The target is L-iditol 2-dehydrogenase from Pseudomonadota, possibly a single domain of it: MKLKHKVAIVTGAAGGIGLAVARRYLAEGARCLLVDLRLSPELQALAGGPDADNTALLAADIGKRDDIEHIVRAATERFGRVDILYNNAALFDLAPLLEASWDSYERLFAVNVKGMFFLMQVAARQMAAQGEGGKIINLSSQAGRRGEALVAHYCASKAAVISYTQSAALALAPHGINVNAIAPGVVDTPMWDQVDAQFARYEGLGPGEKKRRVGAAVPLGRMGRPEDLCGAAVFLASADADYITAQTLNVDGGNWMS

Our starting binder is a nanobody: QVQLVESGGGLVQAGGSLRLSCAASGRTSRIDEFGWFRQAQGKEREFVATIEVSGGSTYYTNSVKGRFTISRDDATNTVYLQMNSLKPEDTAIYYCAAILARRFPGGKARLILYYWGQGTQVTVSS

Computed backbone of the complex, before any changes:
């Protein structure tokens, strides 16, 4: 149990990578506040499972200022402290560059950049007041390391996460707070139904074809599974990462080297 | 403080039906949802179904969809799980849950609190 007695906040926890990390943090002995806009059946199952005493669920919108304050307050009221932030909530969208809209920009940046930053700030304030350090893991993407013609807003938002991770790591080092990011590659989640359909529309592909192509192109020969991100998520949250800060770790099957 | 008492469990042949009941008492006016969860021997407790008090919206795990129906009687604060077409893999202890949302001033964040019953055994013989 690498995270025994630690209190973690996990956003975007209702599915995909966030849910897998939530399960794994609980299995490593953490107490978790699990946050999403909607409380999925899978989240409800965790609240009724063997780790129920270590689980709290919060329906909250990371895109809303007051909800961000409430996330950290709920964790301290329920568990007494915050040790780990897994800053995972994100939105995806795509369009040809010449059709990329103001509304999509506002939605994506409100969650992926502004919400991510201010949640990190409020959690870090709590960690600094505790005086015992902390671990912050921000979820970027391979999209944050390179652009893609149909994915301009999303790619830019994930690049901003890398930049904020570096700046926060330097500013929070005097407080003993490590700040790192994970950049996943292509990961098989329910979001891929939407992603595949959007790519198919603009690239003239049949159903499921984009998903198959991107999976086949991964050097390790397959798309990642949400569980493939859990080792990195635990490592960066643990004492084994005490000398690692300002870094973005690629977990992508070899898709991108940087 | 909410108390939940389940009833209606028992032994049934595969393909049969059972109806579980859950009577809620105590501070029930703040309950937002009721739910049923189950735990098979040697496995984790898993979600089965929920029903919202306001509006009556229901939600089911995939393995029971079309076979199980959750319902509620407002007048008696009783929640039901109608289980049809039962299979041996449905064998488990079934737990009733009351789900409350604690709201924070100034925003729409909701902290979710669970109250649990003692459980009732359902055994489906092949």
């Amino acid at each position: 149990m690498k995270l025994k007695h630690k209190v973690a906040i996990v956003t975007g926890a209702a599915g995909g990578i966030g849910l897998a990390v939530a399960r794994r943090y609980l299995a490593e002995g953490a107490r978790c506040l699990l946050v999403d806009l909607r409380l999925s059946p899978e989240l409800q199952a965790l609240a009724g499972g063997p780790d129920a005493d270590n689980t709290a669920l919060l329906a909250a919108d990371i895109g809303k200022r007051d909800d961000i304050e409430h996330i950290v307050r709920a964790a301290t009221e329920r568990f007494g402290r915050v040790d780990i932030l897994y800053n995972n909530a994100a939105l995806f969208d795509l369009a040809p560059l010449l059709e990329a809209s103001w509304d999509s920009y506002e939605r994506l940046f409100a969650v992926n950049v502004k919400g991510m930053f201010f949640l990190m700030q409020v959690a870090a304030r709590q960690m600094a007041a505790q005086g015992e350090g902390g671990k912050i893991i921000n979820l970027s993407s391979q999209a944050g390391r390179r652009g893609e013609a149909l994915v301009a807003h999303y790619c830019a938002s994930k690049a901003a996460v890398i930049s904020y991770t570096q700046s926060a790591a330097l500013a929070l080092a005097p407080h003993g707070i490590n700040v790192n990011a994970i950049a996943p590659g292509v990961v098989d989640t329910p979001m891929w139904d939407q992603v595949d359909a959007q790519f198919a529309r603009y690239e003239g592909l049949g159903p499921g074809e984009k998903k198959r192509r991107v999976g086949a192109a991964v050097p390790l020969g397959r798309m990642g599974r949400p569980e493939d991100l859990c080792g990195a998520a635990v490592f960066l949250a643990s004492a084994d990462a005490d000398y690692i800060t300002a870094q973005t770790l690629n977990v992508d099957g070899g898709n991108w080297m940087s | 403080q909410v108390q939940l008492v389940e009833s209606g469990g028992g032994l049934v042949q595969a393909g049969g039906s059972l109806r579980l009941s859950c009577a809620a008492s105590g501070r029930t006016s703040r309950i937002d949802e009721f739910g049923w969860f189950r735990q098979a021997q040697g496995k984790e407790r898993e979600f089965v179904a929920t029903i919202e008090v306001s509006g009556g919206s229901t939600y089911y795990t995939n393995s029971v969809k079309g076979r199980f129906t959750i319902s509620r009687d407002d007048a008696t604060n009783t929640v039901y799980l109608q289980m049809n077409s039962l299979k041996p893999e449905d064998t488990a202890i079934y737990y009733c849950a009351a789900i409350l949302a604690r709201r924070f001033p100034g925003g729409k964040a909701r902290l979710i609190l669970y109250y649990w019953g003692q459980g009732t055994q359902v055994t489906v013989s092949s």

Residues are numbered sequentially along each chain, without an antibody numbering scheme. Every structure and outcome here is a computed prediction, untested at the bench.

The site on the target is a strand, Leu57 to Ala59, with helices and loops around it. The nanobody's CDR3 pairs its backbone with that strand and reaches the helix carrying Asp66, Asp67 and His70. Its framework covers another helical stretch, from the target's Pro41 to Gly48. At each step we compare a variant with the best design so far, the parent sequence.

## Step 1: CDR1 and position 114

We begin with p.Arg30Gly + p.Phe34Trp + p.Tyr114Asp, which is predicted to be severely damaging. The model no longer places the binder reliably.

In the parent sequence, neither CDR1 residue has a lasting contact with the target, while Tyr114 lies against the target's Ala47 and Leu57. A charged aspartate probably suits that greasy patch poorly, though the CDR1 changes could also disturb the nanobody itself.

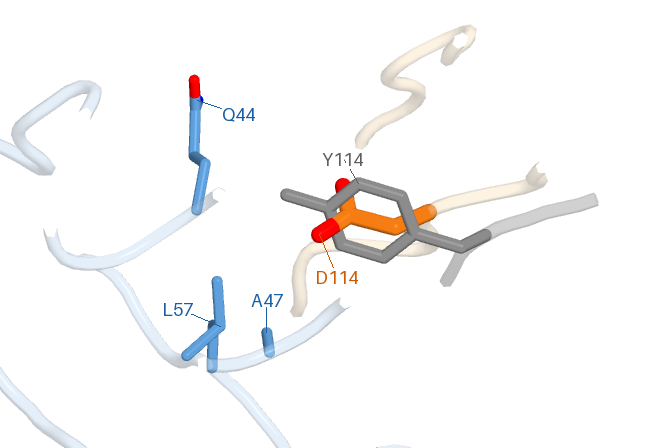
The p.Tyr114Asp change near the target's Gln44, Ala47 and Leu57, with the old side chain gray, the new one orange and target residues blue. Throughout, dashed lines are the polar contacts of just the one model drawn; only those that persist from model to model count as bonds in the text.

## Step 2: Positions 105, 110 and 111

With p.Pro105Ala + p.Arg110Thr + p.Leu111Asp, the modelled interaction gets much weaker, and no dependable pose emerges.

All three original residues touch the target. The backbone of Pro105 hydrogen-bonds to His70, Arg110 pairs its backbone with Ala59, and Leu111 rests on Leu58. Pressing a carboxylate against a leucine is my first suspect, but we cannot separate these changes. We keep the parent sequence.

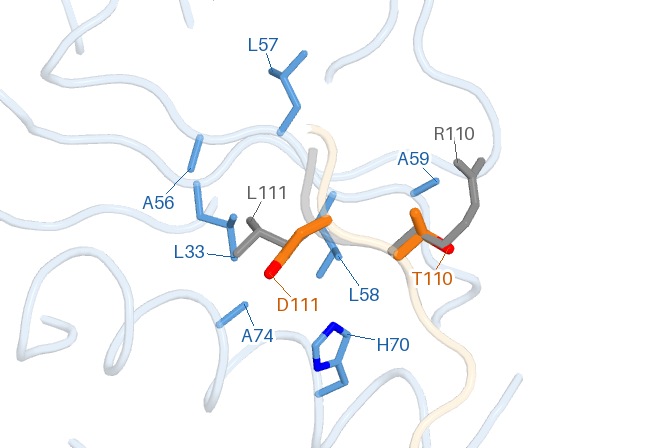
The p.Arg110Thr and p.Leu111Asp changes, shown with the target's Leu57, Leu58, Ala59 and His70.

## Step 3: Positions 102, 106 and 109

Next comes p.Arg102Tyr + p.Gly106Ser + p.Ala109Asp, predicted to be highly damaging. Again we have no trustworthy complex to inspect.

Tyrosine cannot reproduce the salt bridge from Arg102 to the target's Glu77. Gly106 only grazes the target, but Ala109 sits against His70 with its backbone bonded to Asp67. An aspartate there plausibly brings both crowding and repulsion. The changes are dropped.

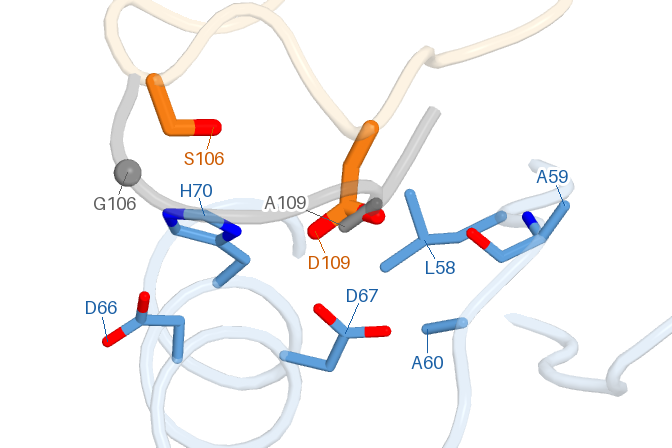
The p.Ala109Asp and p.Gly106Ser changes beside the target's Asp66, Asp67 and His70.

## Step 4: Positions 106, 112 and 114

The combination p.Gly106Arg + p.Ile112Arg + p.Tyr114Ile is predicted to be tolerated, leaving us about where we were.

Arg106 forms a salt bridge with the target's Asp66 and a backbone hydrogen bond to His70, and binder Ala109 now also leans on Asp67. Arg112 keeps isoleucine's contacts with the target's Leu39 and Leu57, presumably through its long aliphatic stem. Ile114, however, has no persistent partner. Gains and losses may cancel, and the parent sequence stays.

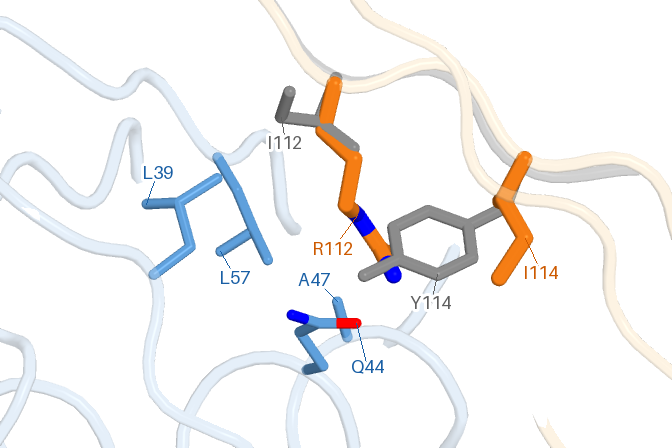
The p.Ile112Arg and p.Tyr114Ile changes among the target's Leu39, Gln44, Ala47 and Leu57.

## Step 5: CDR2 and CDR3

For p.Thr50Val + p.Arg110Leu + p.Tyr114Asn, the modelled interaction weakens sharply, and the binder finds no convincing placement.

Thr50, in CDR2, only brushes the target's Gln44. Leucine at 110 could in principle keep the backbone pairing with Ala59, while asparagine at 114 gives up the ring that covers Ala47 and Leu57. A small polar residue at 114 echoes step 1, which is suggestive but does not isolate the cause. We discard this variant.

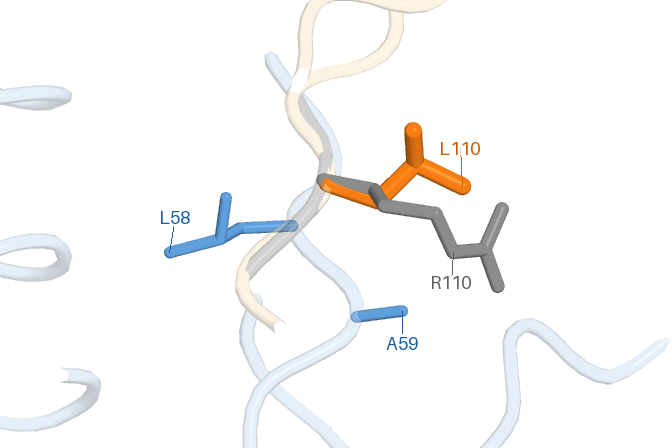
The p.Arg110Leu change beside the target's Leu58 and Ala59.

## Step 6: Position 112

Now a single change, p.Ile112Leu, and it is predicted to be advantageous.

Leucine keeps the contact with the target's Leu39 and the backbone bond to Leu57, although its side chain no longer rests on Leu57. Nearby, binder Tyr114 gains a hydrogen bond to the target's Gln44. Moving the side-chain branch may let this part of the loop settle more comfortably. Leu112 enters the parent sequence.

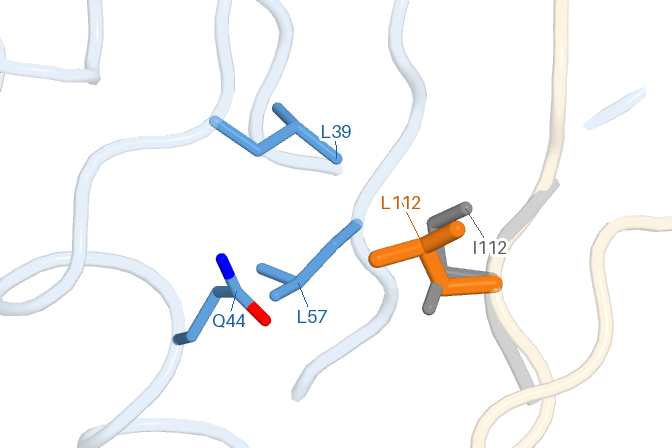
The p.Ile112Leu change with the target's Leu39, Gln44 and Leu57.

## Step 7: Positions 106, 108 and 114

With p.Gly106Arg + p.Lys108Ser + p.Tyr114Ile, the modelled interaction gets much stronger.

Arg106 lies along the target's Asp66, forms a salt bridge with it, and bonds to His70 through its backbone. Lys108 offered only a backbone bond to Asp67. Serine keeps that and adds hydrogen bonds to Asp67 and the target's Lys64, where a lysine may have met repulsion. Ile114 trades tyrosine's contacts for a snug fit against Gln44.

Elsewhere, framework Glu44 gains a salt bridge to the target's Arg23, and Leu112 reaches Gln44. Binder Phe104 shifts from Ala74 to Leu58, and Pro105 loses its bond to His70.

Two of these changes appeared in step 4, so the residues at 108 and 112 seem to matter, but no single change earns the credit. We carry all three forward.

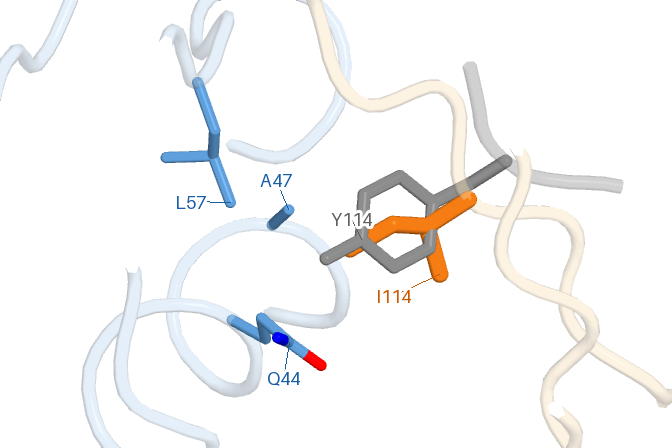
The p.Tyr114Ile change near the target's Gln44, Ala47 and Leu57.

## Step 8: CDR1 and position 112

We turn to p.Arg30Gly + p.Phe34Tyr + p.Leu112Ala, which is predicted to be tolerated, with no real difference.

The CDR1 positions still make no steady contact. Ala112 loses the target's Leu39 and Gln44, but touches Leu57 and keeps the backbone bond to it. In this background, the backbone pairing seems to matter more than side-chain size. The parent sequence stands.

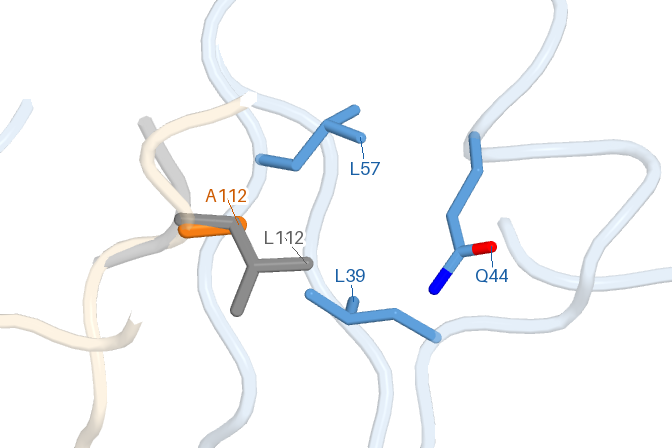
The p.Leu112Ala change, shown with the target's Leu39, Gln44 and Leu57.

## Step 9: Position 110

On its own, p.Arg110Gln leaves the modelled interaction essentially unchanged.

Glutamine gives up arginine's side-chain contact with the target's Ala59 but preserves the backbone pairing. So a positive charge looks dispensable here, although that does not clear the threonine and leucine we saw earlier. We retain Arg110.

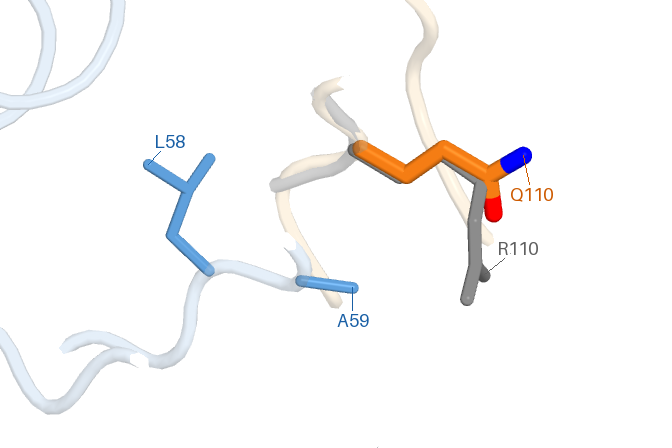
The p.Arg110Gln change next to the target's Leu58 and Ala59.

## Step 10: Positions 106, 108 and 112

The set p.Arg106Lys + p.Ser108Ile + p.Leu112Gly is predicted to be strongly damaging.

Lys106 still touches the target's Asp66, but the salt bridge is gone. Ile108 replaces serine's side-chain hydrogen bonds with a greasy group against the charged Asp61 and Lys64. Gly112 keeps only the backbone bond to Leu57 and may loosen the loop. Framework Trp116 also lets go of the target's Ala47. These losses probably add up, and we keep none of the changes.

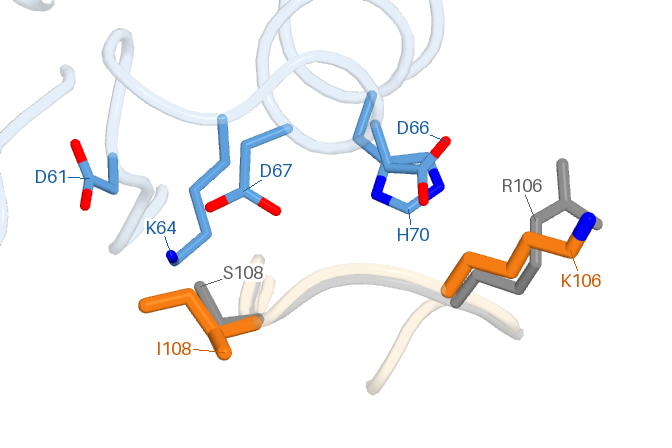
The p.Ser108Ile and p.Arg106Lys changes facing the target's Asp61, Lys64, Asp66, Asp67 and His70.

## Step 11: Positions 31, 99 and 104

With p.Ile31Val + p.Ile99Val + p.Phe104Leu, the modelled interaction gets stronger.

Position 31 stays off the target, and 99 still just skims Gln44. Phe104 covered the target's Leu58, His70 and Arg73, whereas leucine keeps only His70. Binder Pro105 regains its backbone bond to His70, while Arg102 loses its salt bridge to Glu77. These contacts do not readily explain the gain. All three changes join the parent sequence.

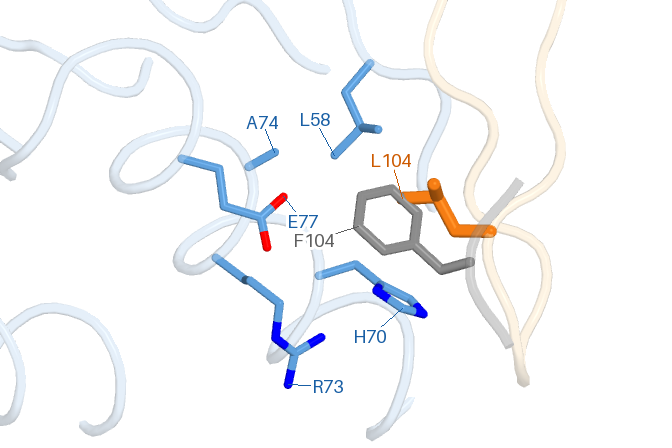
The p.Phe104Leu change with the target's Leu58, His70, Arg73, Ala74 and Glu77.

## Step 12: Positions 104, 111 and 114

Here p.Leu104His + p.Leu111Ile + p.Ile114Leu is predicted to be damaging.

Each new residue keeps its predecessor's target partner: His70, Leu58 and Gln44, respectively. The losses lie elsewhere, as binder Tyr59 leaves the target's Pro41 and Pro105 loses its bond to His70. Altered side-chain shapes may shift the whole binder slightly. The parent sequence remains.

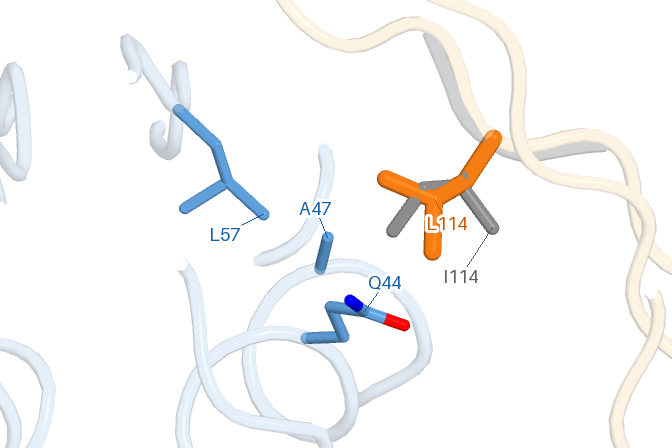
The p.Ile114Leu change near the target's Gln44, Ala47 and Leu57.

## Step 13: Position 108

The single change p.Ser108Asn is predicted to be tolerated, with no clear gain or loss.

Asparagine keeps the backbone bond to the target's Asp67 but loses the side-chain bonds to Lys64 and Asp67. Those bonds therefore look optional, and a small polar residue may be enough. We stay with serine.

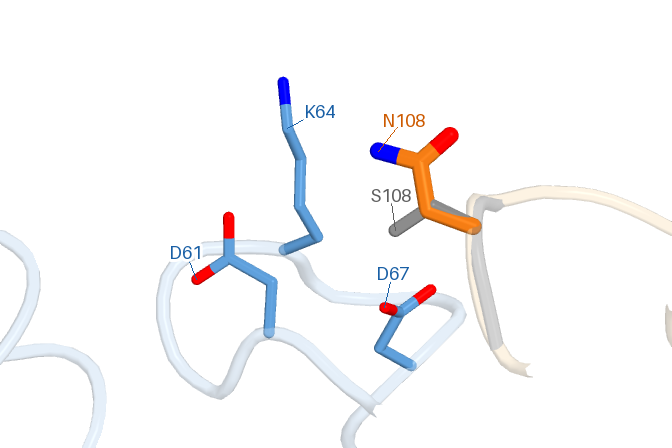
The p.Ser108Asn change beside the target's Asp61, Lys64 and Asp67.

## Step 14: Positions 105, 111 and 114

For p.Pro105Trp + p.Leu111Ile + p.Ile114Tyr, the modelled interaction becomes far weaker, with no credible pose.

Tryptophan replaces a compact, rigid proline whose backbone bonds to the target's His70, and it may reshape the loop. Isoleucine at 111, facing Leu58, also featured in the setback at step 12. Tyrosine at 114 was accommodated in earlier designs, so I suspect it least. We reject the set.

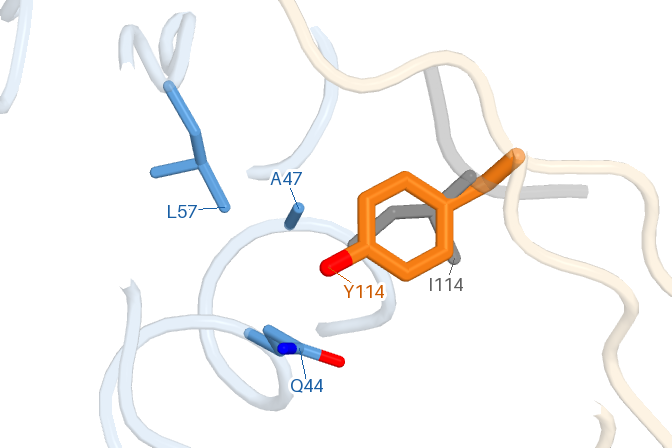
The p.Ile114Tyr change with the target's Gln44, Ala47 and Leu57.

## What the target asks for

Our best design comes from step 11, and its sequence is: QVQLVESGGGLVQAGGSLRLSCAASGRTSRVDEFGWFRQAQGKEREFVATIEVSGGSTYYTNSVKGRFTISRDDATNTVYLQMNSLKPEDTAIYYCAAVLARRLPRGSARLLLIYWGQGTQVTVSS

It carries p.Ile31Val + p.Ile99Val + p.Phe104Leu + p.Gly106Arg + p.Lys108Ser + p.Ile112Leu + p.Tyr114Ile. Its modelled interaction is much stronger than that of the starting design, and the interface is predicted with confidence.

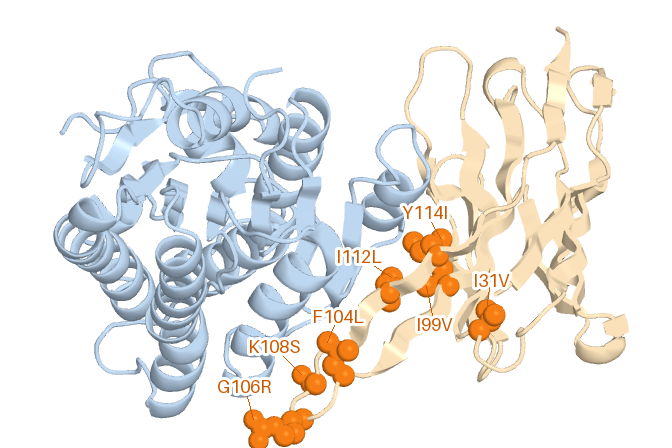
The whole final complex, with the target pale blue, the binder pale orange and side chains that differ from the start as orange spheres.

The predictions favor a CDR3 whose backbone pairs with the target's Ala59 and Leu57 through positions 110 and 112. Arginine or glutamine serves at 110. Leucine is preferred to isoleucine at 112, though alanine can be tolerated. On either side, they favor Leu111 against the target's Leu58 and Ile114 against Gln44.

Toward the target's Asp66, Asp67 and His70, they favor Leu104, Pro105, an arginine at 106 for the salt bridge, a small polar residue at 108, and alanine at 109. Binder Phe37, Arg45, Phe47, Tyr59 and Trp116 cover the other helix and Glu44 reaches Arg23, although none of these was varied.

The things to avoid are less certain, because each came with other changes: aspartate at 109, 111 or 114, asparagine at 114, isoleucine at 108 or 111, threonine or leucine at 110, glycine at 112, and replacing Pro105.